Engineer: The target is holo-ACP synthase from Elusimicrobia bacterium UBA7019.

Target sequence: MNIGIDIEEIKRFQKLLKDKNFIELVFSRDEIEYCSSKKKNAVQHFAVRFAGKEAVWKAINKSKKLVITDISFKNSVLGKPEVYIKGKKASYIDISFSHNKTTVVAVAVSSK

Starting nanobody, numbered sequentially: EVQLVESGGGLVQAGGSLRLSCVASGITIEDSVLAWYRQPPGNERDWVATIYLDSTKYADSVKGRFTVSRDNAKNTLYLQMNSLEPEDTATYYCWDTDNEIWGQGTLVTVSS

Here is the predicted structure of the unmutated complex.
Amino acid sequence: MNIGIDIEEIKRFQKLLKDKNFIELVFSRDEIEYCSSKKKNAVQHFAVRFAGKEAVWKAINKSKKLVITDISFKNSVLGKPEVYIKGKKASYIDISFSHNKTTVVAVAVSSK
Amino acid sequence: EVQLVESGGGLVQAGGSLRLSCVASGITIEDSVLAWYRQPPGNERDWVATIYLDSTKYADSVKGRFTVSRDNAKNTLYLQMNSLEPEDTATYYCWDTDNEIWGQGTLVTVSS
Repeated sequence: MNIGIDIEEIKRFQKLLKDKNFIELVFSRDEIEYCSSKKKNAVQHFAVRFAGKEAVWKAINKSKKLVITDISFKNSVLGKPEVYIKGKKASYIDISFSHNKTTVVAVAVSSK
Repeated sequence: EVQLVESGGGLVQAGGSLRLSCVASGITIEDSVLAWYRQPPGNERDWVATIYLDSTKYADSVKGRFTVSRDNAKNTLYLQMNSLEPEDTATYYCWDTDNEIWGQGTLVTVSS
């Protein structure tokens, strides 16, 4: 069992999102479109996914086989976040998010 | 106080190689968003590469020839430049995206 945790300040992303080379390094095209569609809430949505990607990365990445854009998230019908690795659902990874107005935290637990 | 100090520039013949270093203080490069830029004589700064964790993105003009890496123990970012061309002549800068801080630059001159 492996655990990864990440904490991020949402303000950090106000600056980072101005750097398109960073955005394209970390986020897939689909993620950029989704998060940007949230208008005034876009920064928070980017920060949440970033924290999630880092938490998962810390939990499972023992080699250079994965790039950070390989890690993505979708919500189930019930709103539970589910982890995808290279487009395939990774049921062996559980993810949880929490946030306030300034901060996001993500925890990933892998059974493998 | 965040500081970035580049070194390793010099005169090199076309086809040659150089490795640039950027020593950071006041930040931990391991989880920083860092980049290399270059400013050819009489021109504006051009983006060269960005690195975050194990992910890198390169400008088309340097793909396959330049490699960004880091040594977390030395808090140092590297740019390995191979197959240098006269068009690579520029002052090379290290950039910290989070803090919006430039280094002082190191001059690379590529002679034909």

Analyst: All structures and binding outcomes here are computer predictions, based on how a model rates the interface, and none is measured.

Engineer: What does K57Y do in the binder's CDR2?

Analyst: Binder K57 rests against target N21 and forms a salt bridge with target E24. With tyrosine there, predicted affinity falls sharply, and the model cannot place the binder reliably. The likely reason is that a neutral ring cannot replace the positive charge paired with that glutamate.

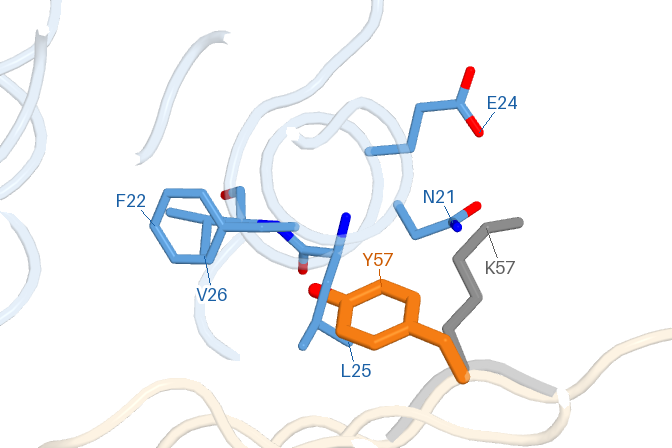
K57Y laid onto the earlier pose near target N21, E24 and L25, with the old side chain gray, the new one orange and target residues blue. Throughout, dashed lines are the polar contacts of just the one model drawn; the text goes by what most predictions agree on, which may be fewer bonds.

Engineer: What about S32L+L53D+K57R, again on the starting design?

Analyst: Binder S32 has no stable contact, L53 lies against target W57, and K57 pairs with target E24. Predicted affinity rises, making this the best design so far. R57 keeps the salt bridge and packs against target E24 and L25, L32 grazes target R12, and D53 has no lasting partner. Binder E100 also gains a salt bridge to target K18. Arginine's broader packing may help, but no mutation can be credited separately.

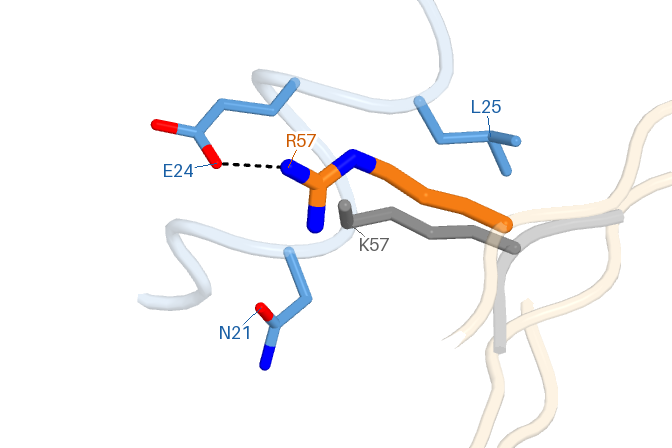
K57R beside target N21, E24 and L25.

Engineer: Building on that, how does D54N+R57K+T97I fare?

Analyst: Binder D54 brushes target V67, R57 pairs with target E24, and T97 in CDR3 touches target L16 and D19, hydrogen bonding to the latter. Predicted affinity holds steady, so the variant is not kept. N54 and K57 preserve the old contacts, while I97 keeps the packing without the hydrogen bond. Either positive side chain seems to serve at 57, and the threonine hydroxyl looks dispensable.

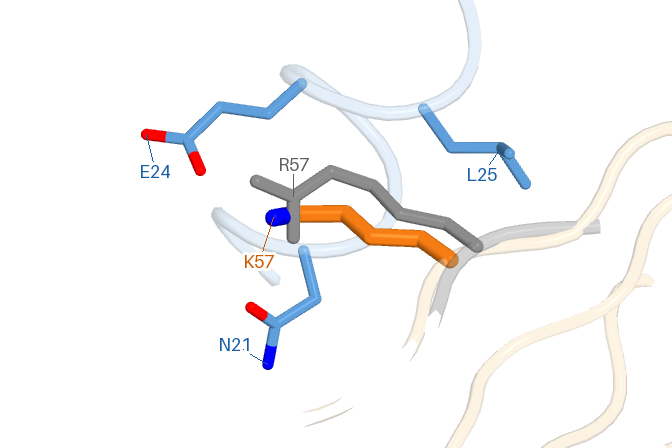
R57K with target N21, E24 and L25.

Engineer: And V33L+Y52F+D98E?

Analyst: Binder V33 in CDR1 sits against target L16 and F22. Binder Y52 touches target F50, E54 and I68, with a hydrogen bond to E54, and binder D98 pairs with target R12. There is a large decrease in predicted affinity. L33 and E98 keep their partners, but F52 loses target E54, and the binder's T97 and E100 lose their packing on target D19 and salt bridge to K18, respectively. The missing hydroxyl may matter, or the two longer side chains may nudge CDR3 aside.

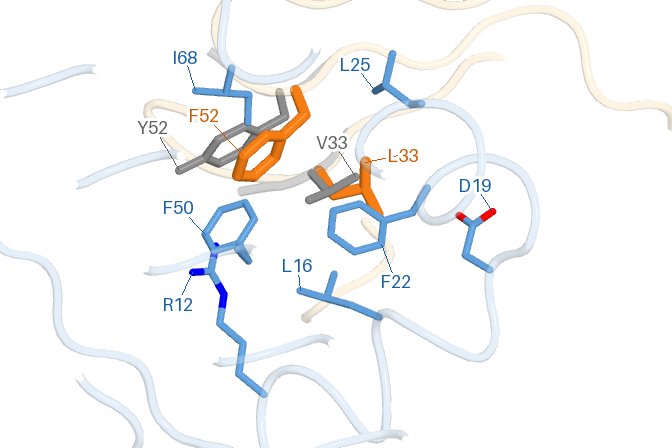
Y52F and V33L among target L16, F22, F50 and I68.

Engineer: What happens with S55H alone?

Analyst: Binder S55 in CDR2 touches target L25 and hydrogen bonds to the backbone of target I68. Predicted affinity increases, and H55 is carried forward. Its ring reaches target L25, W57 and I68 and hydrogen bonds to target E54, which loses its bond to binder Y52. Binder Y37 and D54 gain hydrogen bonds to target N21 and W57, respectively. Fuller packing and these bonds plausibly outweigh two costs: binder E100 loses its salt bridge, and binder D53 now lies near the similarly charged target E54.

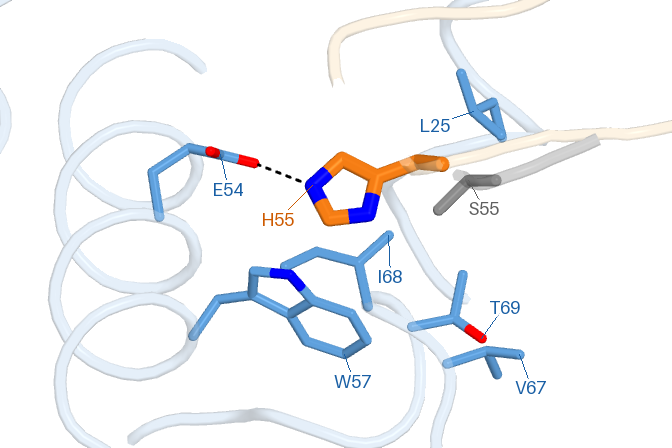
S55H among target L25, E54, W57 and I68.

Engineer: How does H55S+R57K+T97V compare with that?

Analyst: Binder H55 has the contacts just described, R57 pairs with target E24, and T97 meets target L16 and D19. Predicted affinity is essentially unchanged, and the best design so far stands. S55 touches only target L25, K57 keeps the salt bridge, and V97 keeps the packing. Binder Y37 and D54 lose their hydrogen bonds, while Y52 and E100 recover their polar links. Undoing S55H might be expected to cost something, so the other mutations may compensate.

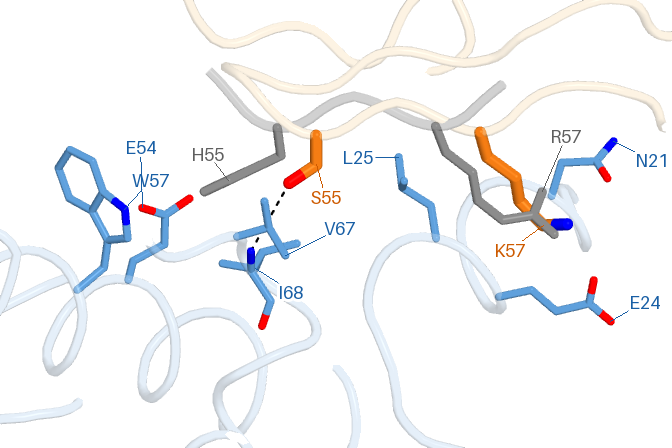
H55S and R57K near target E24, L25, E54 and W57.

Engineer: What comes of H55D+R57H+D98H?

Analyst: Binder H55 hydrogen bonds to target E54, while R57 and D98 form salt bridges with target E24 and R12. Predicted affinity falls steeply, and no dependable binding arrangement emerges. Histidine is mostly neutral, so both charge pairs are probably lost, and aspartate at 55 would bring negative charge toward a target glutamate.

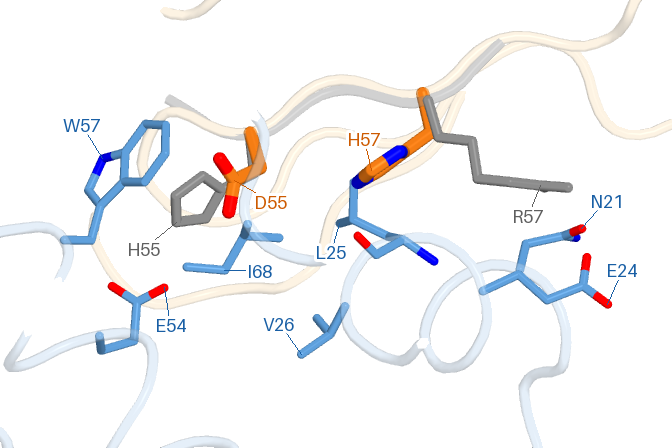
H55D and R57H laid onto the earlier pose near target E24, L25, E54 and W57.

Engineer: And V33R+D53E+D98G?

Analyst: Binder V33 covers target L16 and F22, D53 lies near target E54, and D98 pairs with target R12. This variant brings a large fall in predicted affinity, with a placement too uncertain to give contacts. A long, charged arginine probably suits that hydrophobic patch poorly, and glycine cannot supply the salt bridge.

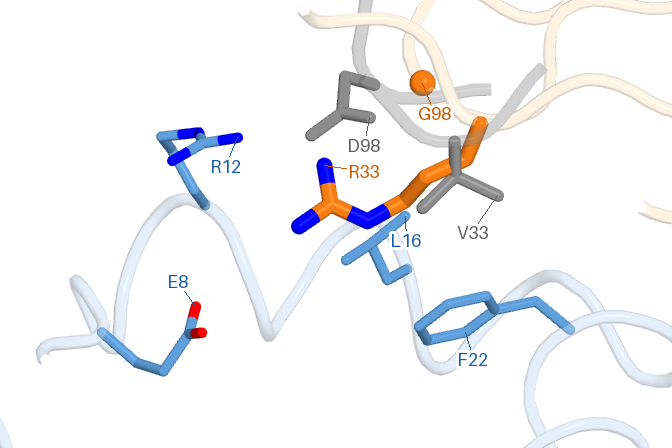
V33R and D98G with target R12, L16 and F22.

Engineer: What does D31E+V33E+D98Y give?

Analyst: Binder D31 in CDR1 makes a backbone hydrogen bond to target R12, which also pairs with binder D98, and V33 contacts target L16 and F22. Predicted affinity decreases greatly, and the model settles on no trustworthy complex. Charge of either sign seems unwelcome at 33, although both of these variants also remove the acid at 98, so the causes are entangled.

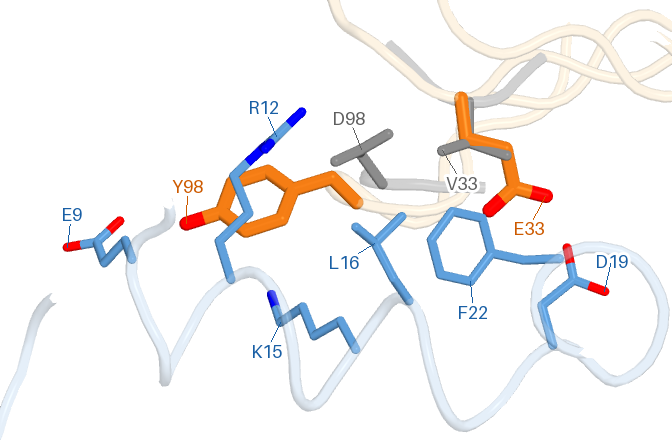
V33E and D98Y near target R12, K15, L16 and F22.

Engineer: What about D31G by itself?

Analyst: Binder D31 engages target R12 through its backbone. Predicted affinity stays about level, and D31 is retained. Glycine makes the same hydrogen bond, which suggests that the side chain contributes little here.

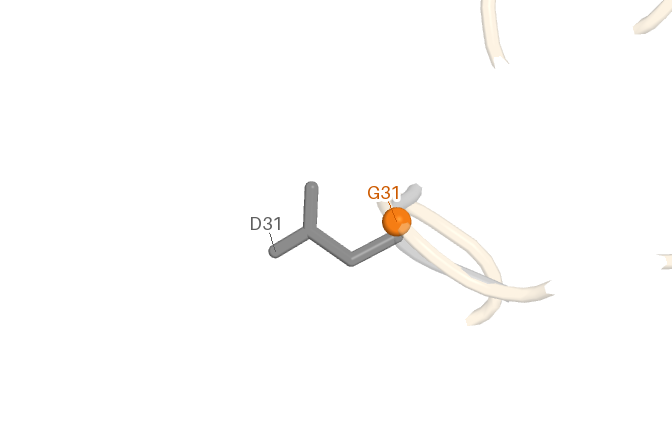
D31G in the binder, with no target residue near enough to draw.

Engineer: How does D53W+D54E+D98G turn out?

Analyst: Binder D53 sits near target E54, binder D54 packs and hydrogen bonds with target W57, and D98 pairs with target R12. Predicted affinity decreases. The new W53 finds no stable partner, the glutamate at binder position 54 keeps both interactions, and G98 only skims target K15 and L16. The lost salt bridge is the likeliest cause, though this variant does not isolate it.

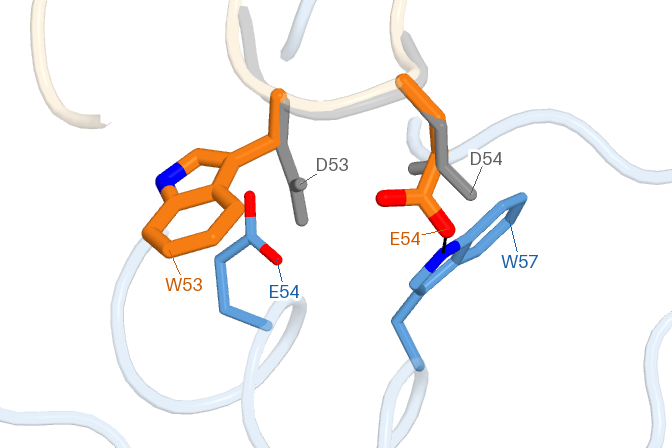
Binder mutations D54E and D53W beside target E54 and W57.

Engineer: And T50I+D54I+R57Y?

Analyst: Binder T50 in CDR2 lightly touches target N21 and L25, D54 bonds to target W57, and R57 pairs with target E24. Predicted affinity falls a long way, leaving no credible docked structure. This echoes K57Y, so losing the positive charge may be explanation enough, whatever the isoleucines do.

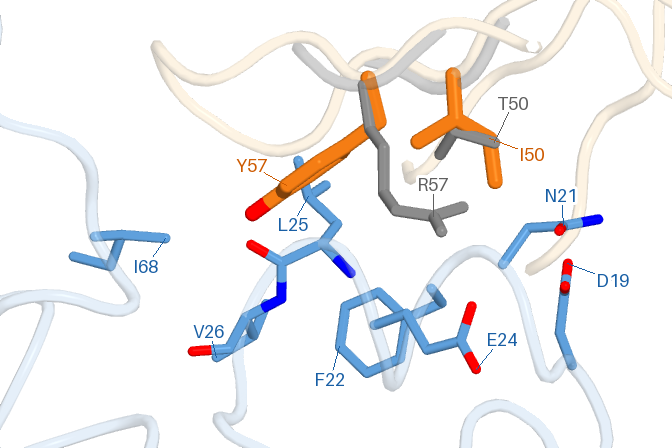
R57Y and T50I laid onto the earlier pose near target N21, E24 and L25.

Engineer: What is the effect of Y52F+H55E+R57K?

Analyst: Binder Y52 lies against target F50 and E54, H55 hydrogen bonds to that same glutamate, and R57 pairs with target E24. Predicted affinity decreases sharply, and the binder shifts position. F52 retains only target F50, while E55 touches target L25 and V67 and bonds to the backbone of target I68. K57 keeps its salt bridge, but binder D54 leaves target W57 and binder Y37 loses its bond to target N21. Neither new side chain at 52 or 55 can readily donate a hydrogen bond to target E54, and the added acid may repel it.

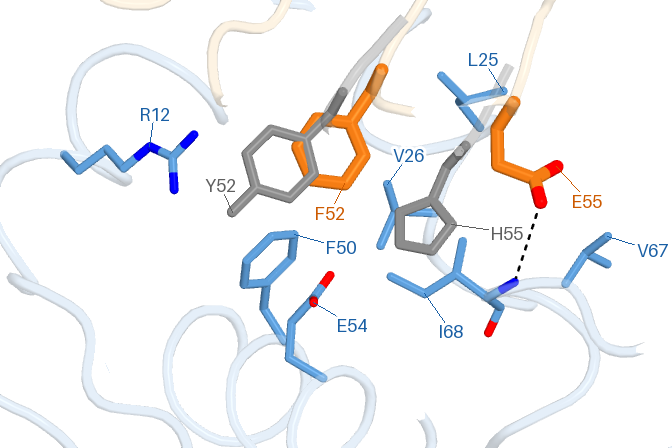
H55E and Y52F among target L25, F50, E54, V67 and I68.

Engineer: What about D54V on its own?

Analyst: Binder D54 rests on target W57 and hydrogen bonds to it. There is no appreciable change in predicted affinity, so the best design so far stays. Valine still lies against the tryptophan, suggesting that nonpolar contact serves about as well.

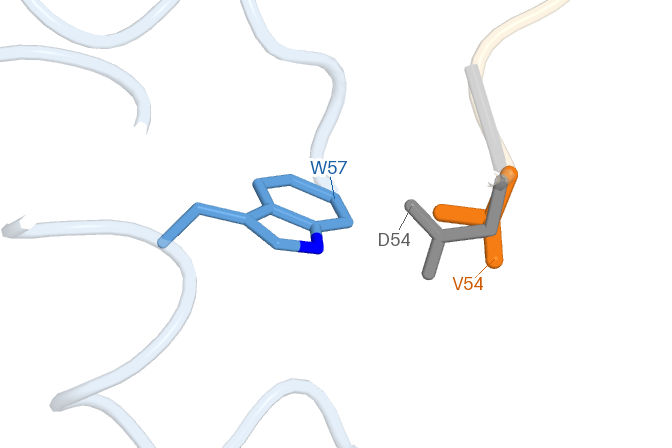
D54V next to target W57.

Engineer: How does T50L+H55S+R57N do?

Analyst: Binder T50 grazes target N21 and L25, H55 spans target L25, W57 and I68, and R57 pairs with target E24. The fall in predicted affinity is large. L50 fits against target N21, F22 and L25, but S55 and N57 touch only target L25. Binder Y52 and E100 regain their polar links, while Y37 loses its bond and D54 parts from target W57. Since H55S is tolerated alongside R57K and T97V, the missing charge at 57 is the main suspect, though L50 may contribute.

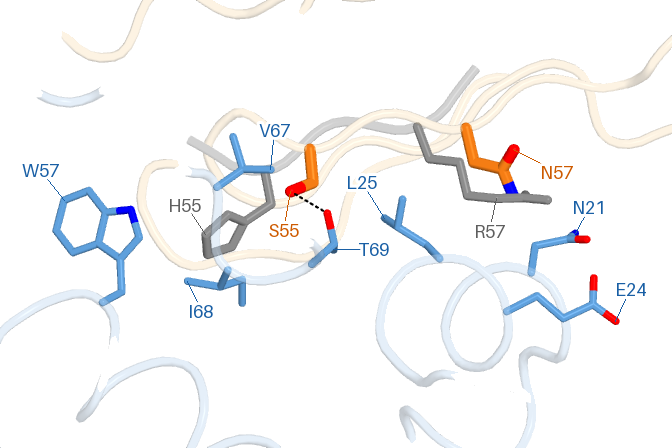
H55S and R57N near target E24, L25, W57 and I68.

Engineer: And V33G+D53G+T97P?

Analyst: Binder V33 contacts target L16 and F22, D53 is close to target E54, and T97 meets target L16 and D19. Predicted affinity falls heavily. Neither glycine holds a contact, and P97 reaches only target D19. Binder Y52 trades target E54 for F22, binder D54 loses target W57, and D98 gains a backbone hydrogen bond to target K15. Uncovering target L16 probably hurts, and glycine and proline may also reshape the loops.

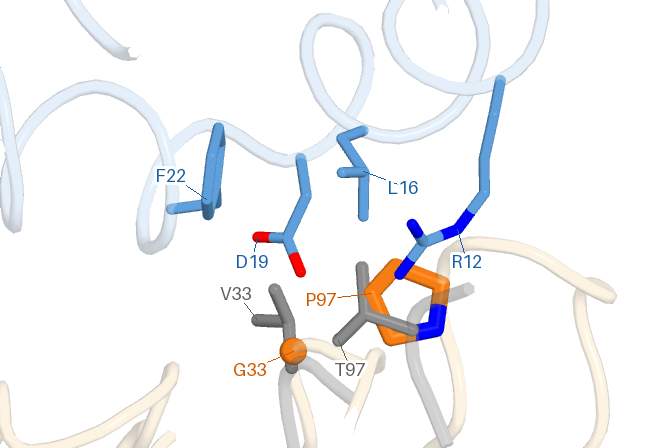
T97P and V33G with target L16, D19 and F22.

Engineer: What happens with I29L+D54V+T97V?

Analyst: Binder I29 in CDR1 has no regular contact, D54 bonds to target W57, and T97 touches target L16 and bonds to target D19. Predicted affinity rises, and all three mutations are kept. L29 still makes no stable contact, and both valines preserve the packing without the hydrogen bonds. Binder E100 regains its salt bridge to target K18, while Y37 loses its bond to target N21. D54V alone is neutral, so the gain may come from the other two or from the combination; the contacts do not settle which.

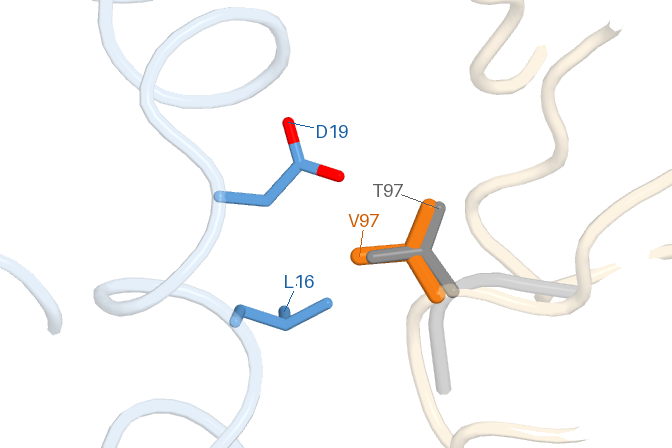
T97V beside target L16 and D19.

Engineer: Which design is best overall?

Analyst: That one, carrying I29L+S32L+L53D+D54V+S55H+K57R+T97V relative to the start. Its predicted affinity is far higher than the starting design's, and its interface is modelled with confidence.

Final sequence: EVQLVESGGGLVQAGGSLRLSCVASGITLEDLVLAWYRQPPGNERDWVATIYDVHTRYADSVKGRFTVSRDNAKNTLYLQMNSLEPEDTATYYCWDVDNEIWGQGTLVTVSS

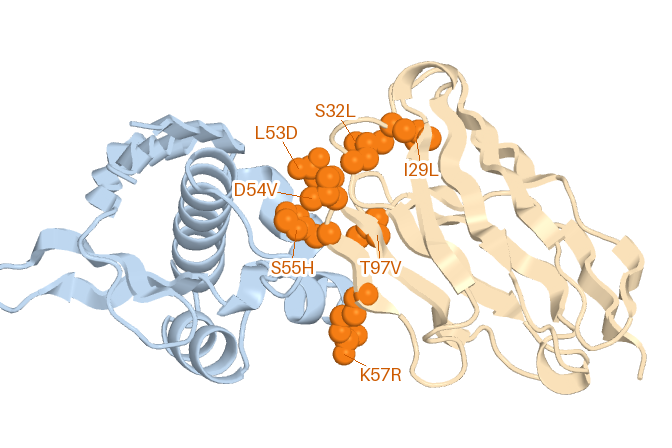
The whole final complex, with the target pale blue, the binder pale orange and side chains that differ from the start as orange spheres.

Engineer: So what does this target want from a binder?

Analyst: The predictions favor hydrophobic packing supported by complementary charges. The clearest preference is arginine or lysine at binder position 57, facing target E24. They also favor aspartate at 98 for target R12, valine at 33 for target L16 and F22, and tyrosine at 52 for target F50 and E54, though those three lessons rest on combined mutations. Histidine at 55, against target L25, W57 and I68, is the only mutation shown to increase predicted affinity alone.

Valine suffices at binder 54 against target W57 and at 97 against target L16 and D19. Binder 31 works through its backbone, and E100 adds a salt bridge to target K18 that comes and goes. The predictions argue against neutral residues at binder 57 or 98, charge or glycine at 33, phenylalanine at 52, and an acid at 55 near target E54.